Our target was the FabA/FabZ beta-hydroxyacyl-(acyl-carrier-protein) dehydratase of Hallella multisaccharivorax.

The target sequence was: MMNILKNLLYKIDSNEASHDNTIFHIALIKDSWIYRAHFPGNPVTPGVCIVQTALELLEQIINCELEITEVKDIRFLHILSPVACPKVDFVFTTIINTGGDISTMVNVMKNNTTFAQLSFTARNIPNKEAK

We started from this minibinder: MKFIELIAKLKVKDGEYDIELEISEDDDGDITFKLKSDDGKFKVTTSDSKEVLIEGIKMFRELMREKKEAQNNPKIKEEIEEMIEVLFKFVF

A model of the two together, with the target as the first chain:
Amino acid sequence: MMNILKNLLYKIDSNEASHDNTIFHIALIKDSWIYRAHFPGNPVTPGVCIVQTALELLEQIINCELEITEVKDIRFLHILSPVACPKVDFVFTTIINTGGDISTMVNVMKNNTTFAQLSFTARNIPNKEAK
Amino acid sequence: MKFIELIAKLKVKDGEYDIELEISEDDDGDITFKLKSDDGKFKVTTSDSKEVLIEGIKMFRELMREKKEAQNNPKIKEEIEEMIEVLFKFVF
């Protein structure tokens, strides 16, 4: 529904949920126009896109539309290149849903490398479709 | 009198499209982002990188919506993509 980047910047290869974590295994689309723009000859995932991807994956977990209302902490630790790292995991370690207010912690990582750590709150956008 | 430096200004006005992105900085180091589009106006003035990111995401989503509406107009699509590229440089 609010899938702006899905199938444009990334594809979901698979996902898994356990008691403690929800993990998305993501394939980055290196031929995306976004990577041609950022940067020609040296594709780098924009920080905005990392956060937007996390939001879209969270919307899939919660099964509703969300908008970010607060950033508690965001750290970009390593450059995420679709060439150097075509597959990356988004690991949701905390998801707290309080009446449509969703707080989460996400590690964006592959193997022994953590590319980003995200902590943000998003608001549930209530579906107004009722009979 | 506050001194304001214009960092970037991009505008598309062609028939049904009226989109403007402006980025400026004042003497205090506060950055103002303005996006005007067919569906609304977005403005934030801040020196807080978290606020820049939140508003940057909103502007990115609006520009992507406009890009989708312009999918059959390659020239307008490319101009919107240029706006998004500028946004990427200032919002991480």
């Amino acid at each position: 529904m609010m899938n702006i980047l899905k199938n444009l910047l990334y594809k979901i290869d698979s996902n898994e949920a356990s008691h403690d974590n929800t993990i998305f295994h993501i394939a980055l689309i290196k031929d995306s126009w976004i990577y041609r723009a950022h940067f020609p000859g040296n594709p780098v995932t924009p920080g905005v896109c990392i956060v937007q991807t996390a939001l879209e994956l969270l919307e899939q977990i919660i099964n509703c539309e969300l908008e970010i209302t607060e950033v508690k902490d965001i750290r970009f630790l390593h450059i995420l290149s679709p060439v150097a790292c075509p597959k990356v995991d988004f690991v949701f370690t905390t998801i707290i849903n309080t009446g449509g207010d969703i707080s989460t912690m996400v590690n964006v990582m592959k193997n022994n490398t953590t590319f980003a750590q995200l902590s943000f709150t998003a608001r549930n956008i209530p579906n107004k479709e009722a009979k | 009198m506050k001194f304001i430096e214009l960092i970037a200004k991009l505008k598309v006005k062609d028939g049904e499209y009226d989109i403007e992105l402006e980025i400026s900085e004042d003497d205090d180091g506060d950055i103002t982002f303005k996006l005007k589009s067919d569906d609304g106006k977005f403005k934030v003035t801040t020196s807080d990188s978290k606020e820049v990111l939140i508003e940057g995401i909103k502007m990115f989503r609006e520009l992507m919506r406009e890009k989708k509406e312009a999918q059959n107009n390659p020239k307008i699509k490319e101009e919107i993509e240029e706006m998004i590229e500028v946004l990427f440089k200032f919002v991480f």

Every structure and every effect on binding you will hear about was predicted by computer, and none was measured.

Due to I54L, in the binder's first helix, the predicted interaction was reinforced. Isoleucine had rested against E70 and V71 on a target strand, whereas leucine lay against I68 and T69. The binder's L53 also reached the target's F76, and its I57 reached I68. Moving the side chain's branch away from the backbone probably let the helix settle better. This variant became the current lead.

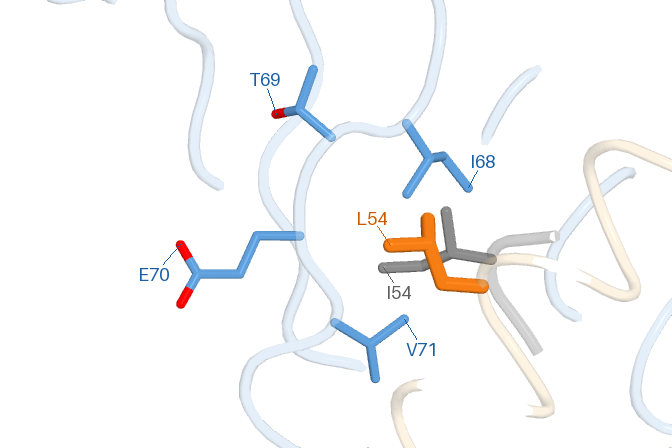
I54L beside the target's I68, T69, E70 and V71, with the old side chain gray, the new one orange and target residues blue. Dashes in these pictures mark polar contacts in a single prediction; the text counts only contacts that most of the models share.

With F88Y and F92M together, the binder was expected to bind far less tightly. F88, on the second helix, had nestled among the target's I34, H38, P46 and C49, and F92, at the chain's end, had touched G47. The variant could not be placed reliably on the target, so we could blame neither substitution individually, and we kept neither.

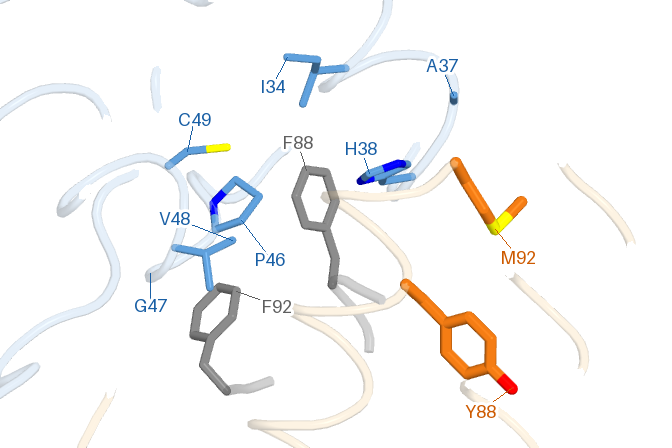
F88Y and F92M, with the target's I34, H38, P46, G47 and C49.

The modelled interaction between the target and the L53M variant benefited. This first-helix leucine had touched the target's V48, I74 and F76. Methionine kept V48 and F76 and traded I74 for V51 and V71, its flexible chain plausibly fitting better into the hydrophobic space between helix and strand. The gain came even though the binder's K50 lost its hydrogen bond to the backbone of the target's K72. The current lead now carried I54L and L53M.

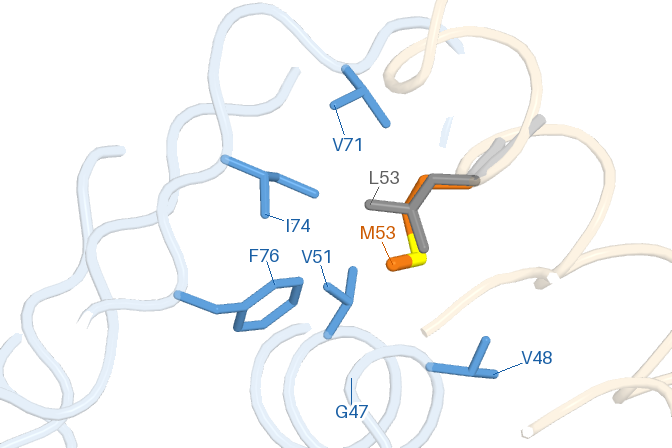
L53M among the target's V48, V51, V71, I74 and F76.

Under K50H and E81S, predicted affinity for the target went down. In the first helix, histidine kept lysine's contact with the target's V71, added D73 and restored the hydrogen bond to K72. In the second, serine gave up glutamate's contact with the target's W33, while its backbone bonded to H38. But the binder shifted, taking its M53 off the target's V48 and F76, which may have outweighed the new bonds. We dropped both.

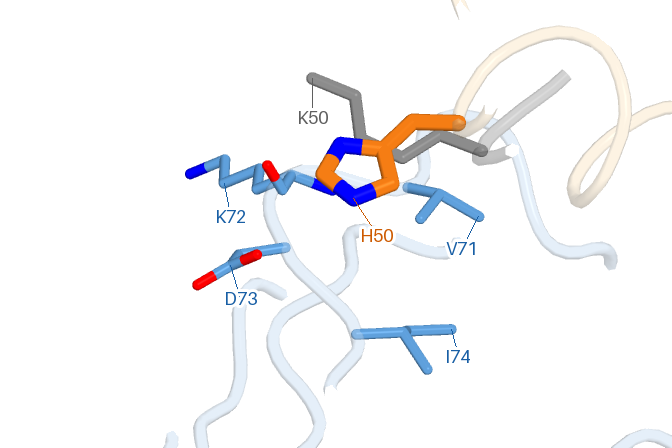
K50H near the target's V71, K72 and D73.

One would expect the E81M variant, compared with the current lead, to bind the target more weakly. Where glutamate had touched only the target's W33, methionine also reached I34, A37 and H38. Yet the binder moved again, and its M53 again left the target's V48 and F76. Extra packing here apparently came at the other helix's expense, and we kept the glutamate.

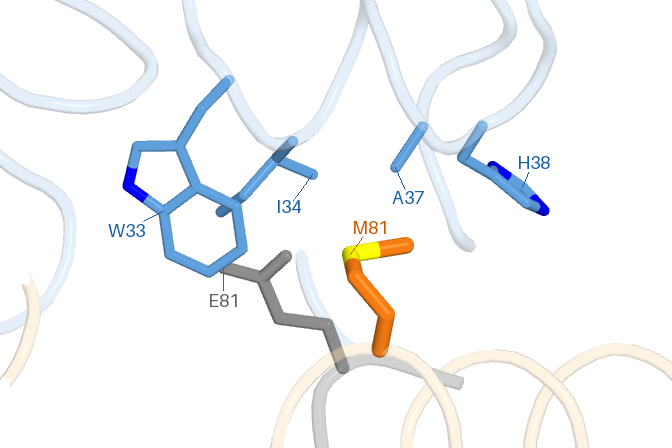
E81M with the target's W33, I34, A37 and H38, the old binder laid onto the new pose.

Due to E81F, the computed interaction was undermined. The ring kept the contact with the target's W33 and added A37. An aromatic side chain beside a tryptophan sounds attractive, but we saw a similar shift, with the same losses at the binder's M53. The current lead stood.

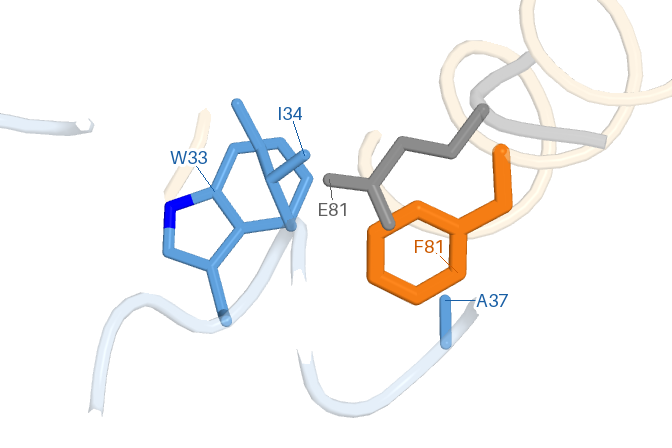
E81F with the target's W33, I34 and A37, the old binder laid onto the new pose.

With M53W, the binder was expected to bind less tightly. Tryptophan retained methionine's partners on the target and added G47 and I74, while the binder's R61 lost a hydrogen bond to the backbone of the target's M1. Touching more was evidently no guarantee of fitting better. Perhaps the rigid ring was too bulky for a space that suited a flexible chain. Methionine stayed.

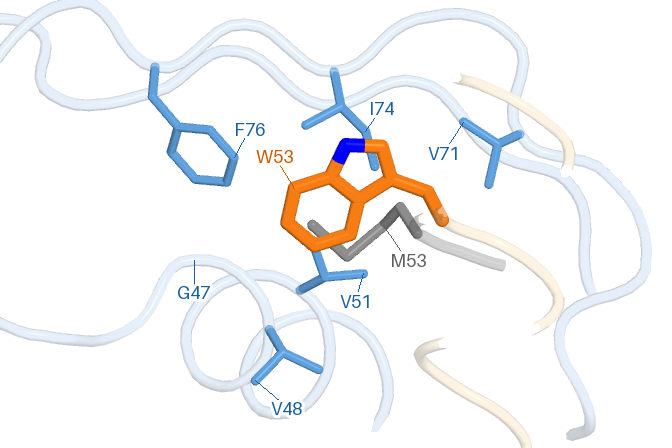
M53W among the target's G47, V48, V51, V71, I74 and F76.

The predicted interaction between the target and the I57F variant suffered. Isoleucine, one helical turn along from M53, had sat against the target's V51 and I68, and phenylalanine extended to Q52 and L55 as well. Despite some gains elsewhere, the binder's M53 lost the target's V48, and its F60 lost L5. The ring may have crowded its neighbors out of place, and we set it aside.

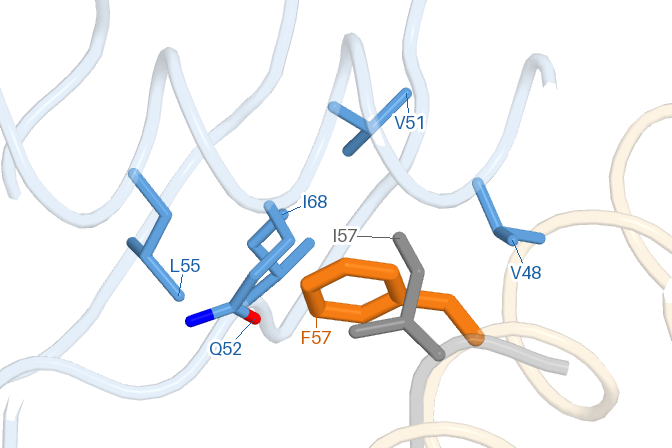
I57F beside the target's V51, Q52, L55 and I68.

Under M64I, modelled affinity for the target went down. Methionine, farther along the first helix, had touched the target's I4, and isoleucine touched both I4 and W33. The binder's R61 lost its bond to the target's M1, but the contacts gave no clear explanation. Possibly an unbranched chain fitted this spot more easily. We kept M64.

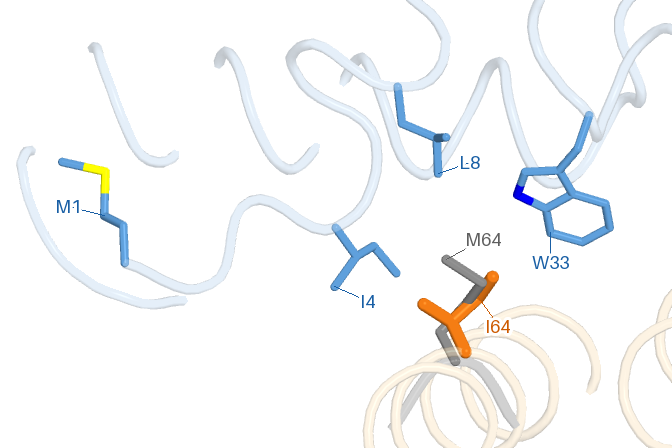
M64I with the target's M1, I4, L8 and W33.

One would expect the variant with I57L and E81D to bind far more weakly than the current lead. Both substitutions look conservative: one reshaped the side chain facing the target's V51 and I68, and the other shortened the acid facing W33. Yet no dependable binding arrangement emerged, leaving us unable to separate their effects. Neither was carried forward.

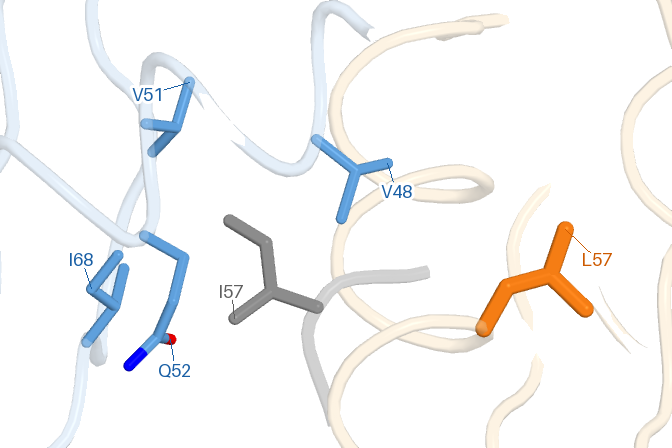
I57L with the target's V48, V51, Q52 and I68, the variant laid onto the earlier design's pose.

Due to F60Y, the predicted interaction was severely undermined. This first-helix phenylalanine had lain against the target's L5, V48 and Q52, and adding just a hydroxyl left the binder without a convincing placement. A reasonable inference is that this largely hydrophobic site lacked the room, or a hydrogen-bonding partner, for the new group. Phenylalanine stayed.

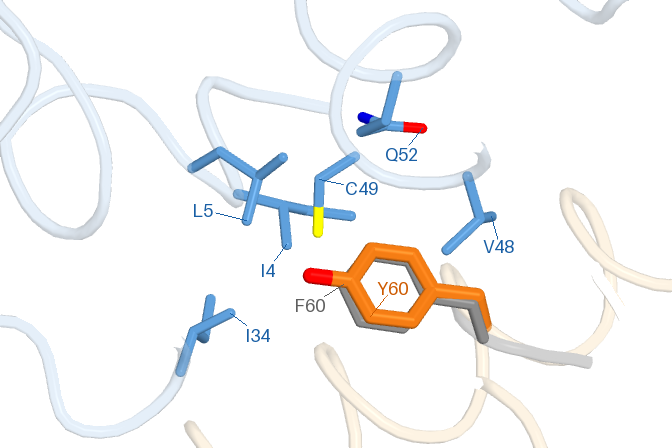
F60Y near the target's L5, V48 and Q52.

With F60Y and F92Y together, the binder was expected to bind far less tightly. F92 had only grazed the target's P46, G47, V48 and F76 in the current lead, and again the variant had no trustworthy position. Since F60Y alone had done as much, we learned only that F92Y did not rescue it. We discarded the pair.

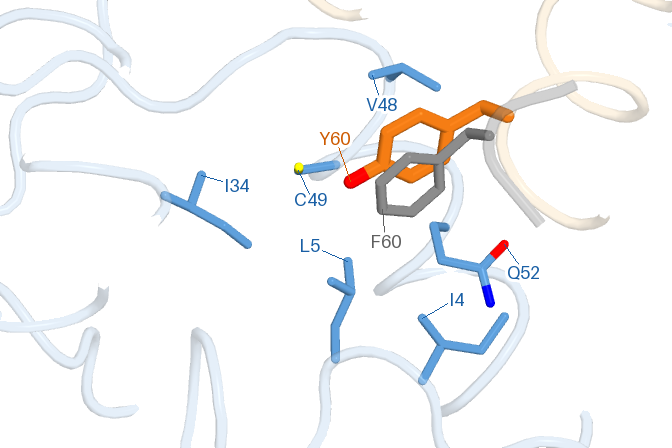
F60Y with the target's I4, L5, I34, V48, C49 and Q52.

The computed interaction between the target and the F88Y variant was essentially unaffected. Tyrosine kept phenylalanine's contacts with the target's I34, H38, P46 and V48, losing C49. So this site seemed to tolerate a hydroxyl where position 60 had not. That cast suspicion on F92M, or on the combination, in the earlier pair, although the background had since changed. With nothing gained, we retained F88.

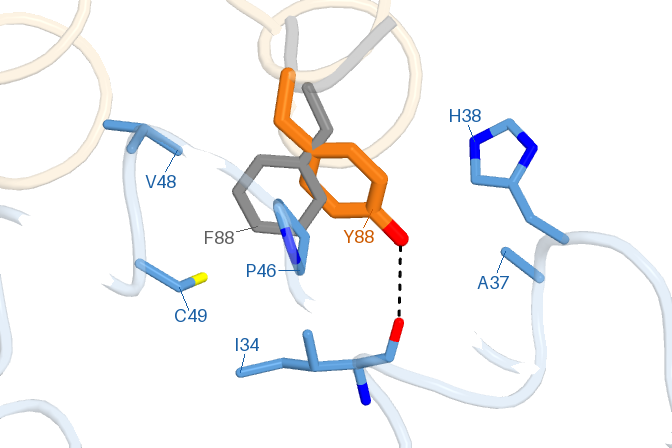
F88Y among the target's I34, H38, P46, V48 and C49.

Under E81K, predicted affinity for the target went down sharply. Lysine touched the target's W33 just as glutamate had, but the binder's M53 and V91 both lost the target's V48. Charge reversal may have contributed, though we saw no salt bridge to account for it, and neutral replacements had also fared worse. The position seemed to influence how the whole binder sat, and glutamate stayed.

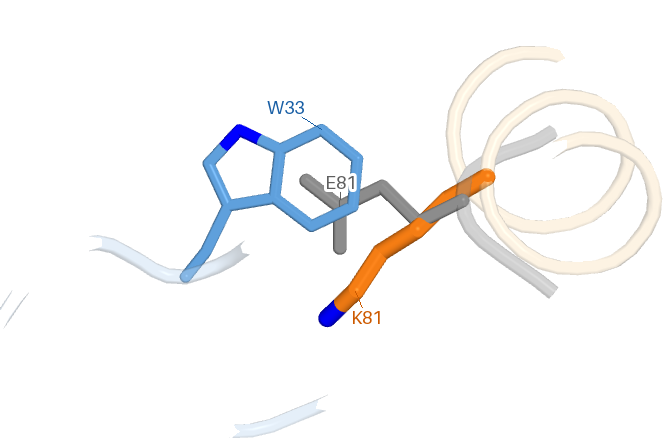
E81K beside the target's W33.

One would expect the variant with R61V and I84M to bind more weakly than the current lead. The first-helix arginine had hydrogen-bonded to the target's Q52 and the backbone of M1, while touching I4. Valine, short and nonpolar, kept only I4. On the second helix, methionine touched the target's W33 as isoleucine had. The lost bonds were a plausible cause, but neither substitution was tried alone, and we kept neither.

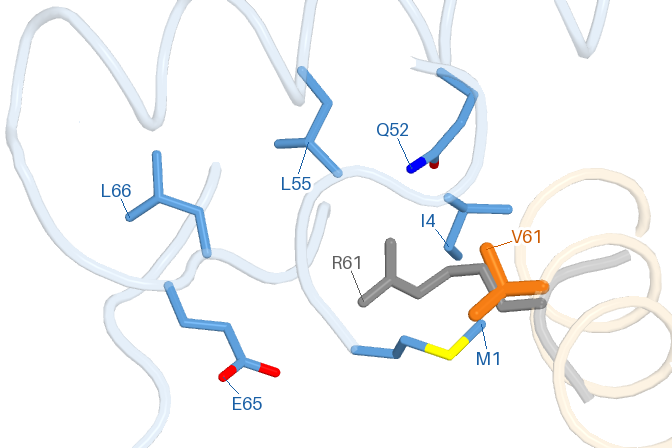
R61V near the target's M1, I4 and Q52.

Due to E25Q and I57V, the modelled interaction was reinforced. Position 25, on a binder strand, had no lasting contact with the target before or after. Valine preserved isoleucine's contacts with the target's V51 and I68, and the binder's L54 picked up E70. The bond from the binder's R61 to the target's M1 disappeared, so it seemed dispensable. A smaller residue at 57 may have eased the packing, but removing a charge at 25 could also have mattered. Both joined the current lead.

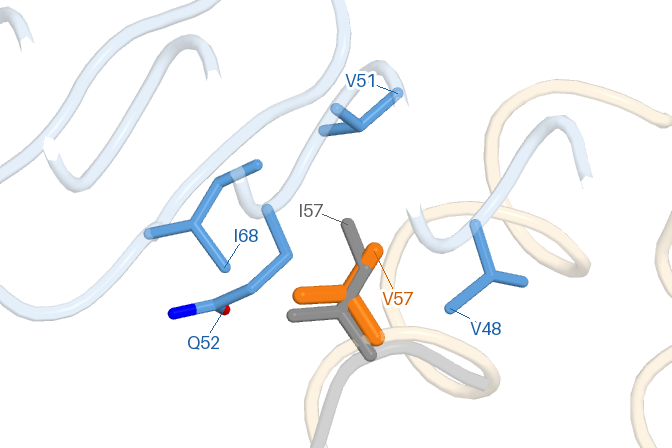
I57V beside the target's V48, V51, Q52 and I68.

With M64F and F88Y together, the binder was expected to bind far less tightly. Phenylalanine at 64 spread from the target's I4 to L5, L8 and W33, while the binder's K67 lost W33. Tyrosine at 88 lost the target's V48 and C49. Because F88Y had been neutral in the previous lead, bulk at 64 was the likelier problem, though the substitutions may have acted jointly. We dropped both.

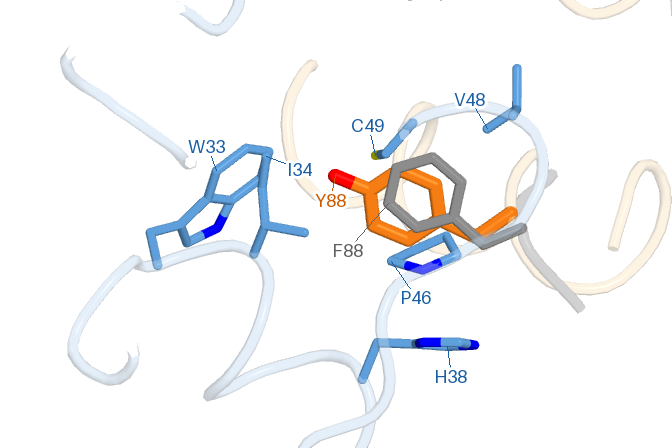
F88Y with the target's W33, I34, H38, P46, V48 and C49.

The predicted interaction between the target and the F60L variant suffered. Leucine kept phenylalanine's contacts with the target's V48 and Q52 but exchanged L5 for I4. The binder's R61 gave up its hydrogen bond to the target's Q52 and formed a salt bridge with E65. Taken with the tyrosine result, this suggested a site best filled by a plain aromatic ring. We kept F60.

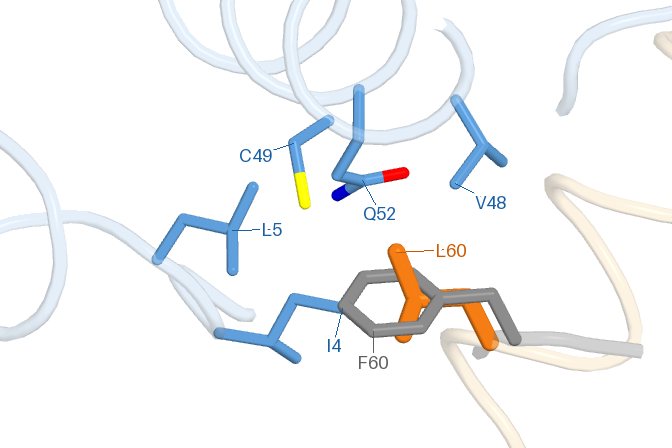
F60L among the target's I4, L5, V48, C49 and Q52.

That left the variant carrying E25Q, L53M, I54L and I57V as the best overall, with a confidently modelled interface and far better predicted binding than the starting design.

Its sequence was: MKFIELIAKLKVKDGEYDIELEISQDDDGDITFKLKSDDGKFKVTTSDSKEVMLEGVKMFRELMREKKEAQNNPKIKEEIEEMIEVLFKFVF

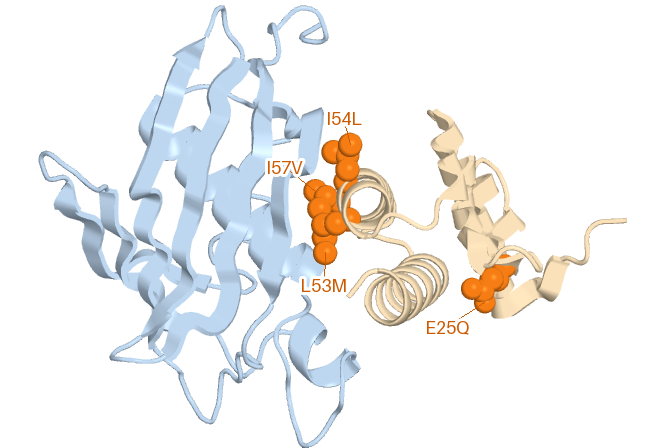
The whole final complex, with the target pale blue, the binder pale orange and side chains that differ from the start as orange spheres.

So what did this target want? The predictions favored a closely fitted hydrophobic surface around its V48 and V51 and the neighboring strands. On the binder's first helix, that meant flexible methionine at 53, leucine at 54 along the target's I68 to E70, and a small branched residue at 57, where valine succeeded in the company of E25Q. They favored phenylalanine at 60, methionine at 64 and, less certainly, an arginine at 61 able to hydrogen-bond to the target's Q52.

On the second helix, the predictions favored glutamate at 81, which faced the target's W33 along with the binder's K67 and I84. The ring at 88, against the target's I34, H38 and P46, could be phenylalanine or, when changed alone, tyrosine. At the chain's end, the backbone of F92 hydrogen-bonded to that of the target's G47 and V48.

The predictions argued against large rings at 53, 57 and probably 64, against a hydroxyl or a smaller side chain at 60, and against replacing E81. Above all, they favored fit over reach, since side chains that touched more of the target often loosened the modelled packing elsewhere.